Q: A methionine sits on an exposed strand of our target, the SIMPL domain-containing protein from Chitinimonas. How does this 79-residue minibinder meet it?

Target: MNRIARLTLLALLAGGALAEDTIAYNIVSLQADARREVQNDLAQASLYVEFSETNPASLSDRLNRALSDGLKVAKAYPGVKSANGGNSVYPLYGKNNKAEGWRGRAEIRLESTDFKALAELVGKLQANMQLGGMSFAVSPTTMEKAETELIDEAVKAFRGRAEVVKRSVGGKGYKLVSINVNTQGGGYAPPPMMRAKVGMLRAEAMDAAPPPMEGGQSVVTVGVSGSIQIEQ

Starting binder: NLALVFFALAAKPLPKDVPFDPSFRAVALKDGSHAVTLRIERHYPDGSTDVTYRYFLVRDGKPREISREELIRLIEESQ

Predicted complex (target, then binder):
């Protein structure tokens, strides 16, 4: 047995023992999250016009004018973000499936953290447009701040659970093997108008003092998942 | 101003100790009134959610709560 073969064999045995320790046992998968209620500080609205014309070029011109005029009115409100919400045009059919004209819709999307300014702009735009809908959301700035703070809280919660598991199995320590941070709780879209059972209720409060402009609250959630290795 | 109606309706949800996301959609009717759906999504501490719908006819800025069936009928009659 030559000296080179012995050294190579001993190195392989030593490497195997270290590899066995690093890949052996006591891997635990964990999850934690952190949540907070956040005020909806962003109001969103959509306004539209809708016309019917026999000539599609005339229809397109009318839609574009109404959109341009609406966006000009919106310029008076720099605190309200306004954008083209899209156009659609489709044929109308009469008897025998003959095209008898065209119908089209043009939309403006608005959003603002200034609810009063948004309401004023909506009121002005309603002279020539229809309000399609409104909603509240958490503004991007507020969302980013909440998520950043929640990451720290979620990681702390993960470490707390890791400590409990370590103690419960009699470990002396642990190492972080992997960690994944999830910052989105999921999407939300308004349903069609036809889903809920809601009884006839009195709108008593509408006859009283002006109501406050409140947007409600959303729950922001940050999740953490990962694995640890318990040390003996 | 229909936006003010939305703010008023959204300000009177179920108990305020539960987070909620109000949204509202409107359909203009032939007579200038609006058929309105108010959606309230509530978020409970256990991670569950709940959605409530209320329906209104808004005329001259005054909402009257109506049934879902009446809302559908008004929209269908108003092309």
């Amino acid at each position: 047995m030559n000296r080179i073969a012995r050294l190579t064999l001993l190195a392989l045995l030593a490497g195997g023992a270290l590899a066995e320790d690093t890949i052996a046992y006591n891997i635990v998968s964990l999850q934690a999250d952190a949540r907070r209620e956040v005020q909806n500080d962003l109001a969103q609205a959509s306004l539209y016009v809708e016309f019917s014309e026999t000539n599609p070029a005339s229809l397109s011109d009318r839609l574009n004018r109404a959109l341009s005029d609406g966006l000009k009115v919106a310029k008076a409100y720099p605190g309200v973000k306004s954008a083209n919400g899209g156009n659609s045009v489709y044929p109308l059919y009469g008897k025998n499936n003959k095209a008898e004209g065209w119908r089209g819709r043009a939309e403006i999307r608005l959003e603002s953290t200034d609810f009063k300014a948004l309401a004023e702009l909506v009121g002005k735009l309603q002279a020539n447009m229809q309000l399609g809908g409104m909603s509240f959301a958490v503004s991007p700035t507020t969302m980013e701040k909440a998520e950043t703070e929640l990451i720290d809280e979620a990681v702390k919660a993960f470490r707390g659970r890791a400590e409990v598991v370590k103690r419960s199995v009699g470990g002396k320590g642990y190492k972080l093997v992997s960690i994944n941070v999830n910052t989105q709780g999921g999407g939300y879209a308004p349903p069609p108008m036809m889903r809920a059972k809601v009884g006839m209720l009195r709108a008593e409060a509408m006859d009283a003092a002006p109501p406050p402009m409140e947007g409600g609250q959303s729950v922001v959630t940050v999740g953490v998942s990962g694995s640890i290795q318990i040390e003996q | 101003n229909l936006a003010l109606v939305f703010f008023a309706l959204a300000a009177k949800p179920l108990p305020k100790d539960v987070p909620f996301d109000p949204s509202f959609r409107a359909v203009a009717l032939k007579d200038g009134s609006h058929a309105v759906t108010l959606r309230i999504e509530r978020h409970y501490p256990d991670g569950s959610t709940d959605v409530t719908y209320r329906y209104f006819l808004v005329r001259d800025g005054k909402p009257r709560e109506i049934s879902r069936e009446e809302l559908i009928r008004l929209i269908e009659e108003s092309q």

A: Binder Phe24 pairs backbone to backbone with that residue, Met134, while Ala3, Phe6 and Phe7 of the binder's first helix gather against it. Every structure and outcome here is a computed prediction, not a laboratory measurement.

Q: Each design alters the running best, initially the starting binder. Is leucine 2 to valine with phenylalanine 6 to histidine tighter or looser?

A: Much looser, as predicted, with no dependable placement. Binder Leu2 touched target Leu131, and binder Phe6 covered target Met134 and Phe136. Smaller or more polar replacements may cover this greasy patch poorly.

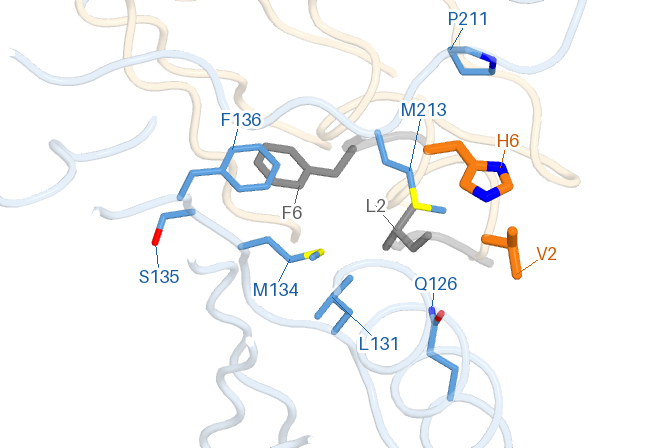
Leucine 2 to valine and phenylalanine 6 to histidine on the earlier pose, with old side chains gray, new ones orange, and target residues including Leu131, Met134 and Phe136 blue. Here and below, any dashes link polar atoms that lie close in one sampled model; a bond that most other predictions lack is treated as absent in the text.

Q: Suppose leucine 14 to arginine is introduced. What happens?

A: Predicted binding weakens sharply, and the pose becomes uncertain. Binder Leu14, in a loop, had no consistent target contact, so the contacts offer no explanation.

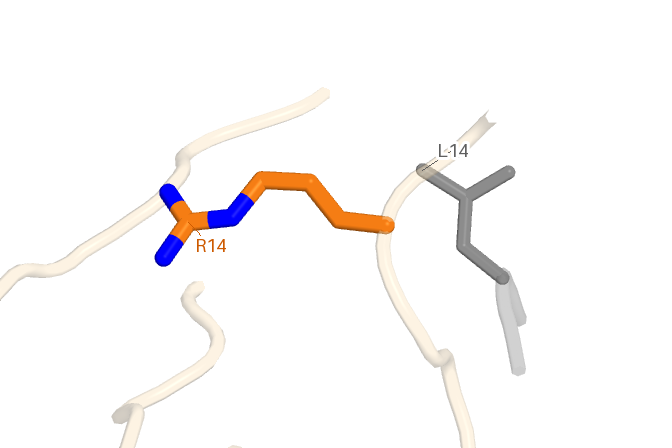
Leucine 14 to arginine on the earlier pose, with no target residue close enough to draw.

Q: Tell me plainly whether threonine 52 to methionine helps or harms.

A: It harms predicted binding greatly. Binder Thr52, on the third strand, had no lasting hold on the target, so why the variant finds no reliable pose is unclear.

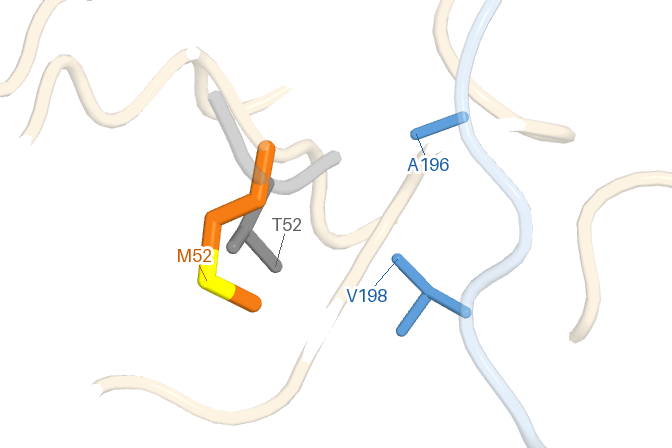
Threonine 52 to methionine on the earlier pose, near target Ala196 and Val198.

Q: Serine 23 to methionine: keep or toss?

A: Toss; modelled binding is far worse. Binder Ser23 lay against target Ser135 and hydrogen-bonded to target Tyr188. Methionine is longer and lacks the hydroxyl, which may be why no clear pose emerges.

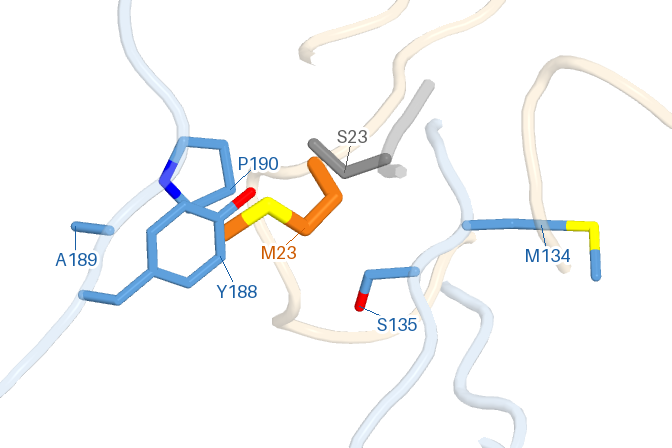
Serine 23 to methionine on the earlier pose, near target Ser135 and Tyr188.

Q: Is lysine 12 to arginine with serine 23 to asparagine tighter or looser?

A: Far looser in the prediction, without a settled pose. Binder Lys12 touched target Ala205. A larger residue at binder position 23 may again fit badly, but the arginine could also contribute.

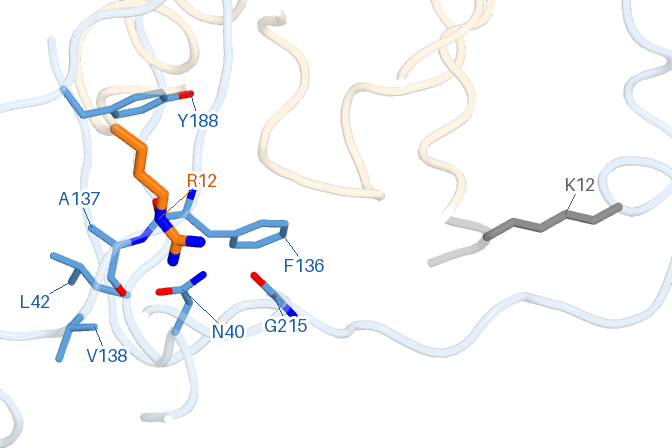
Lysine 12 to arginine on the earlier pose, with target residues including Phe136 and Tyr188.

Q: What would glutamate 65 to tryptophan do?

A: Binding is expected to weaken greatly. Binder Glu65, on the fourth strand, only grazed target Leu201, which hardly explains why the binder can no longer be placed reliably.

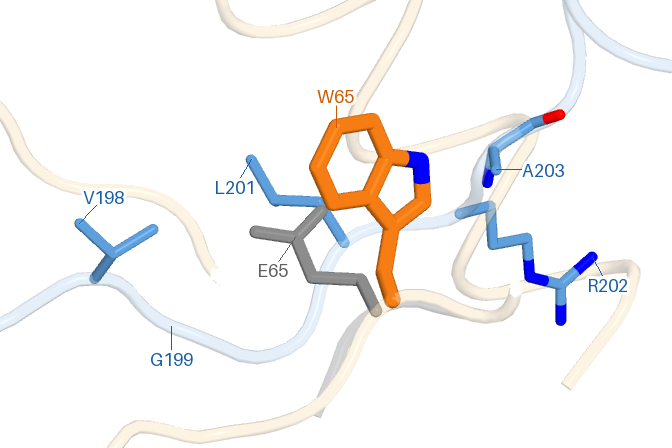
Glutamate 65 to tryptophan on the earlier pose, near target Leu201 and Arg202.

Q: Does proline 13 to tyrosine help or harm?

A: It helps predicted binding greatly, and this becomes the running best. Neither residue steadily touches the target, and binder Phe24 even loses its packing against target Met134. The contacts don't explain the gain; perhaps replacing proline, which cannot donate a backbone hydrogen bond, steadies the first helix.

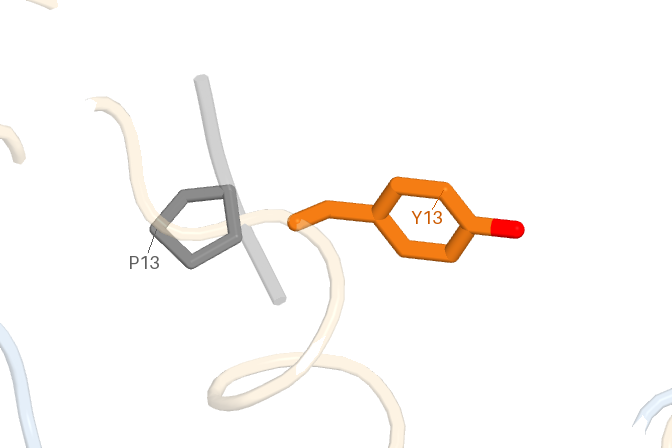
Proline 13 to tyrosine, with no target residue close enough to draw.

Q: With binder Tyr13 carried forward, phenylalanine 7 to valine: keep or toss?

A: Toss; computed binding is much worse, and the pose is in doubt. The binder's ring nestled among target Phe115, Met134, Phe136 and Met213. Valine is probably too short to fill that hydrophobic space.

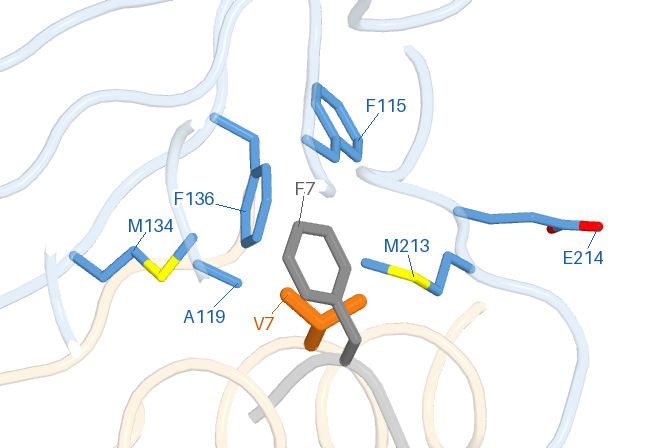
Phenylalanine 7 to valine, with target Phe115, Met134, Phe136 and Met213.

Q: Is valine 5 to isoleucine with isoleucine 72 to valine tighter or looser?

A: Looser, by the prediction. Neither of these helical binder positions holds a target contact in the running best or the variant, so the cause is unclear.

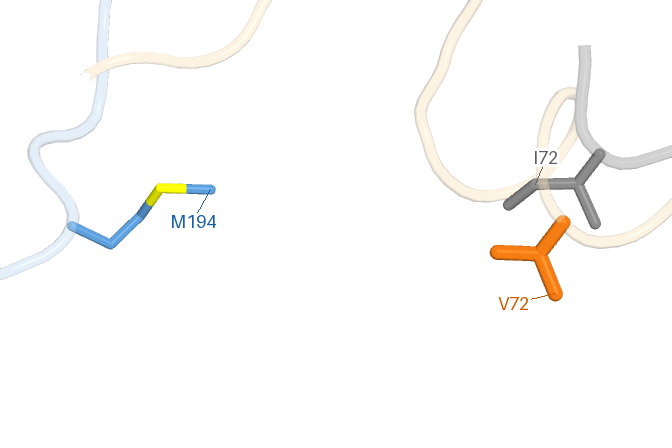
Isoleucine 72 to valine, near target Met194.

Q: Suppose phenylalanine 6 to alanine comes with aspartate 21 to asparagine?

A: Predicted binding falls steeply, leaving no trustworthy pose. Binder Phe6 rested on target Leu131 and Met134, while binder Asp21 hydrogen-bonded to target Asn40 and Ser218. Losing the ring, the charge or both could be responsible.

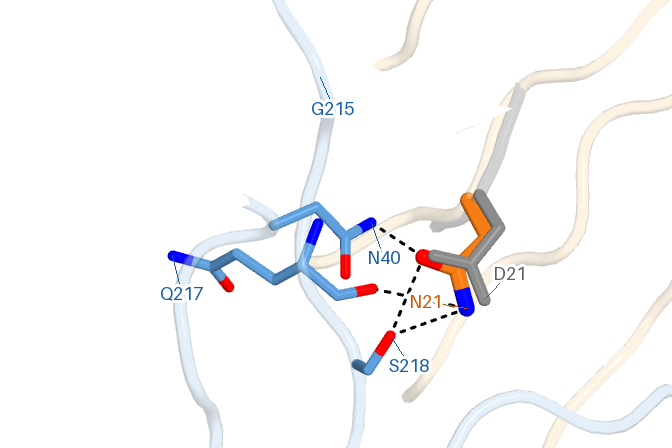
Aspartate 21 to asparagine, near target Asn40 and Ser218.

Q: Plainly, does asparagine 1 to threonine with alanine 28 to methionine help or harm?

A: It harms modelled binding severely. Binder Asn1 hydrogen-bonded to the backbone of target Ala119, whereas threonine merely brushes target Gln126. The binder shifts, and its Leu2 loses a backbone hydrogen bond to that glutamine, though position 28 still meets target Gln130. The lost bonds may matter, but neither substitution is isolated.

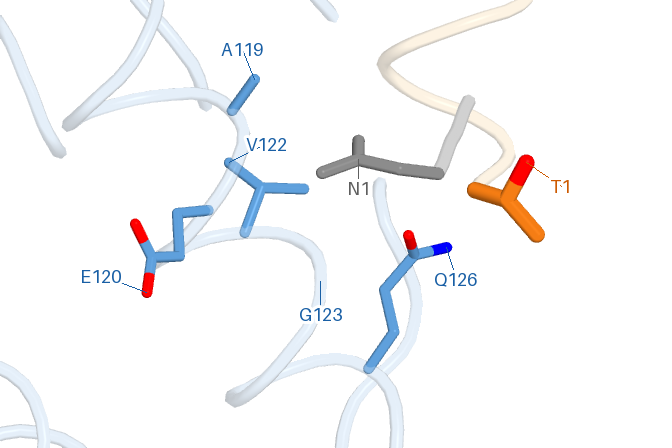
Asparagine 1 to threonine, near target Ala119 and Gln126.

Q: Phenylalanine 24 to tyrosine: keep or toss?

A: Toss; predicted binding is far worse. Binder Tyr24 retains the backbone bond to target Met134 and reaches target Phe136, but the pose moves. The added hydroxyl may be hard to accommodate in such nonpolar surroundings.

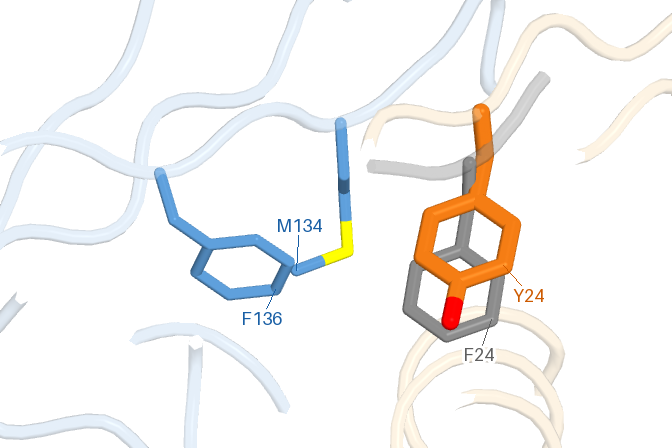
Phenylalanine 24 to tyrosine, with target Met134 and Phe136.

Q: Is arginine 25 to histidine with arginine 39 to valine tighter or looser?

A: Looser, as modelled. Before and after, binder position 25 skims target Gly132 and Gly133, and binder position 39 has no regular partner. Binder Ala8 and Arg64 gain contacts with target Met206 and Ala203, while binder His43 leaves target Val219. These mixed changes give no clear cause.

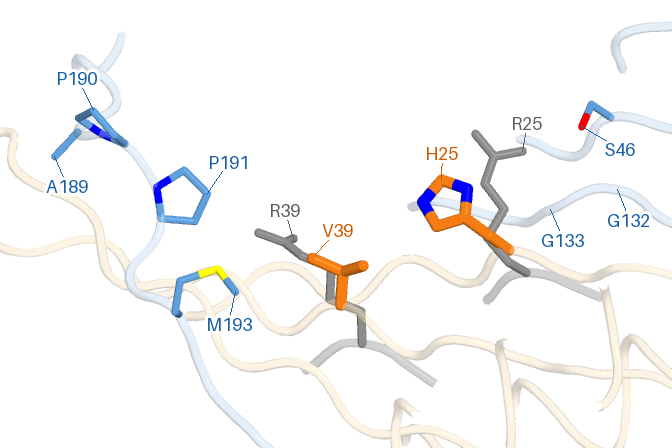
Arginine 25 to histidine and arginine 39 to valine, near target Gly132, Gly133 and Pro191.

Q: What would happen with phenylalanine 24 to methionine and alanine 26 to lysine?

A: Expected binding drops sharply, with no convincing pose. These binder positions paired with the backbones of target Met134 and Gly132. Either new side chain might unsettle that strand pairing.

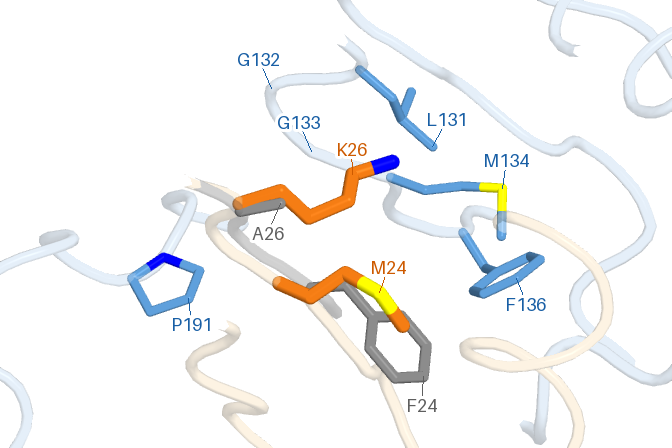
Phenylalanine 24 to methionine and alanine 26 to lysine on the earlier pose, near target Gly132 and Met134.

Q: Does phenylalanine 24 to proline help or harm?

A: It harms predicted binding badly, and placement becomes unreliable. Proline lacks the amide hydrogen used in strand pairing, so it probably disrupts the binder's backbone link to target Met134, besides removing the aromatic ring.

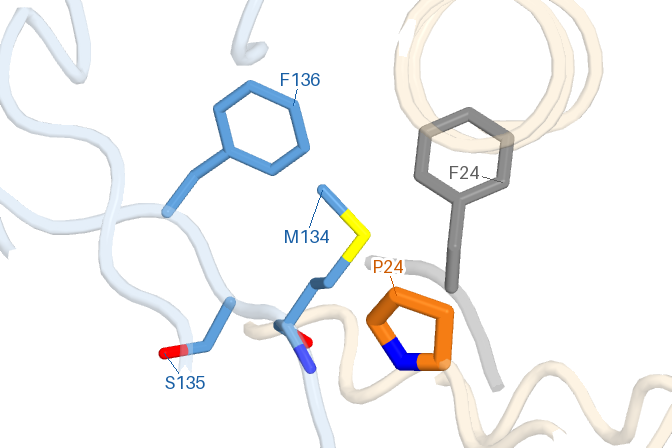
Phenylalanine 24 to proline, with target Met134, Ser135 and Phe136.

Q: Leucine 14 to arginine with alanine 28 to lysine: keep or toss?

A: Keep; predicted binding improves, giving a new running best. Binder Lys28 lies against target Gln130 as alanine did, and binder Arg14 has no steady partner where leucine grazed target Glu214. The pose shifts: binder Leu2, Ala3 and Phe6 gain packing against target Gln126, Met134 and Phe136, respectively. Meanwhile binder Phe6 leaves target Leu131, and binder Asp21 loses its bond to target Ser218.

The reseated helix may explain the gain. Arg14 alone fared badly in the starting binder, but that lacked Tyr13, so neither substitution can take sole credit.

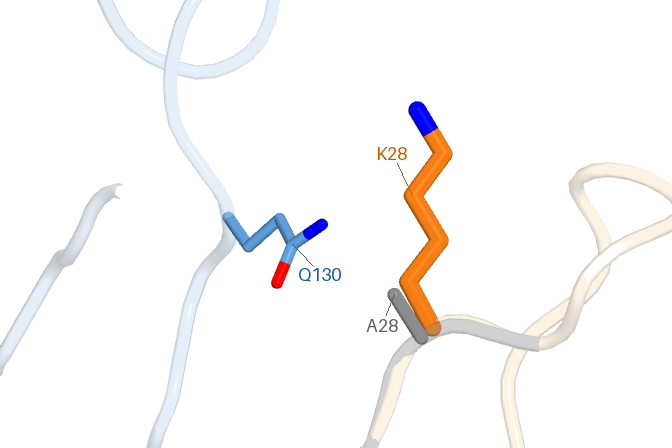
Alanine 28 to lysine beside target Gln130, with the old binder laid onto the new pose.

Q: With both retained, is histidine 43 to arginine tighter or looser?

A: Looser, the prediction says. Binder His43, on the second strand, hydrogen-bonded to target Glu37 and sat against target Ser218 and Val219. Arginine makes only glancing contacts, suggesting that fit matters more here than a positive charge near the glutamate.

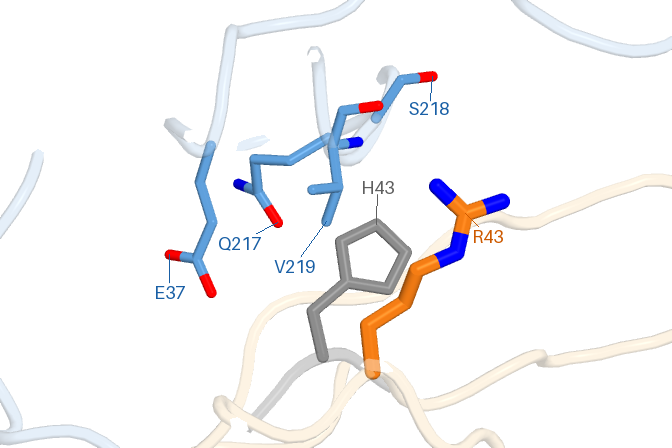
Histidine 43 to arginine, near target Glu37, Ser218 and Val219.

Q: Suppose phenylalanine 6 to glutamine and threonine 49 to tryptophan are introduced?

A: Modelled binding weakens greatly, with no secure pose. Binder Phe6 covered target Met134 and Phe136, and binder Thr49 paired with the backbone of target Met193. Polar glutamine, bulky tryptophan or both may fit poorly.

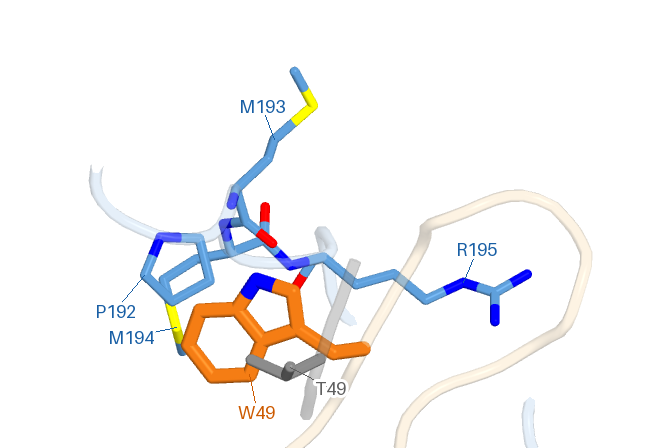
Threonine 49 to tryptophan on the earlier pose, near target Met193 and Arg195.

Q: Which design comes out best overall?

A: This one: NLALVFFALAAKYRPKDVPFDPSFRAVKLKDGSHAVTLRIERHYPDGSTDVTYRYFLVRDGKPREISREELIRLIEESQ

It carries proline 13 to tyrosine, leucine 14 to arginine and alanine 28 to lysine. It is predicted to bind far better than the start, with a confidently modelled interface.

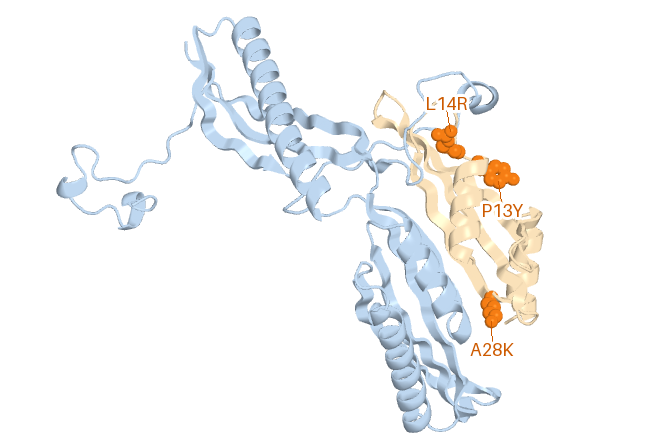
The final complex, with the target pale blue, the binder pale orange, and side chains that differ from the start as orange spheres.

Q: So what does this target want from a binder?

A: The predictions favor a hydrophobic helix face, binder Leu2, Ala3, Phe6 and Phe7, over target Phe115, Leu131, Met134 and Phe136. Beside it, they favor a strand whose Phe20, Phe24 and Ala26 pair with the backbones of target Gln217, Met134 and Gly132, with a small serine at binder position 23. Binder Asn1, Asp21 and His43 supply hydrogen bonds to target Ala119, Asn40 and Glu37.

They also favor tyrosine over proline at binder position 13 and, on that background, Arg14 with Lys28, although only the lysine steadily touches the target. They disfavor shrinking binder Phe7, enlarging Ser23, putting arginine at 43 or replacing Phe24, even with tyrosine. Every design lacking binder Phe6 also fares poorly, though each carries a second substitution.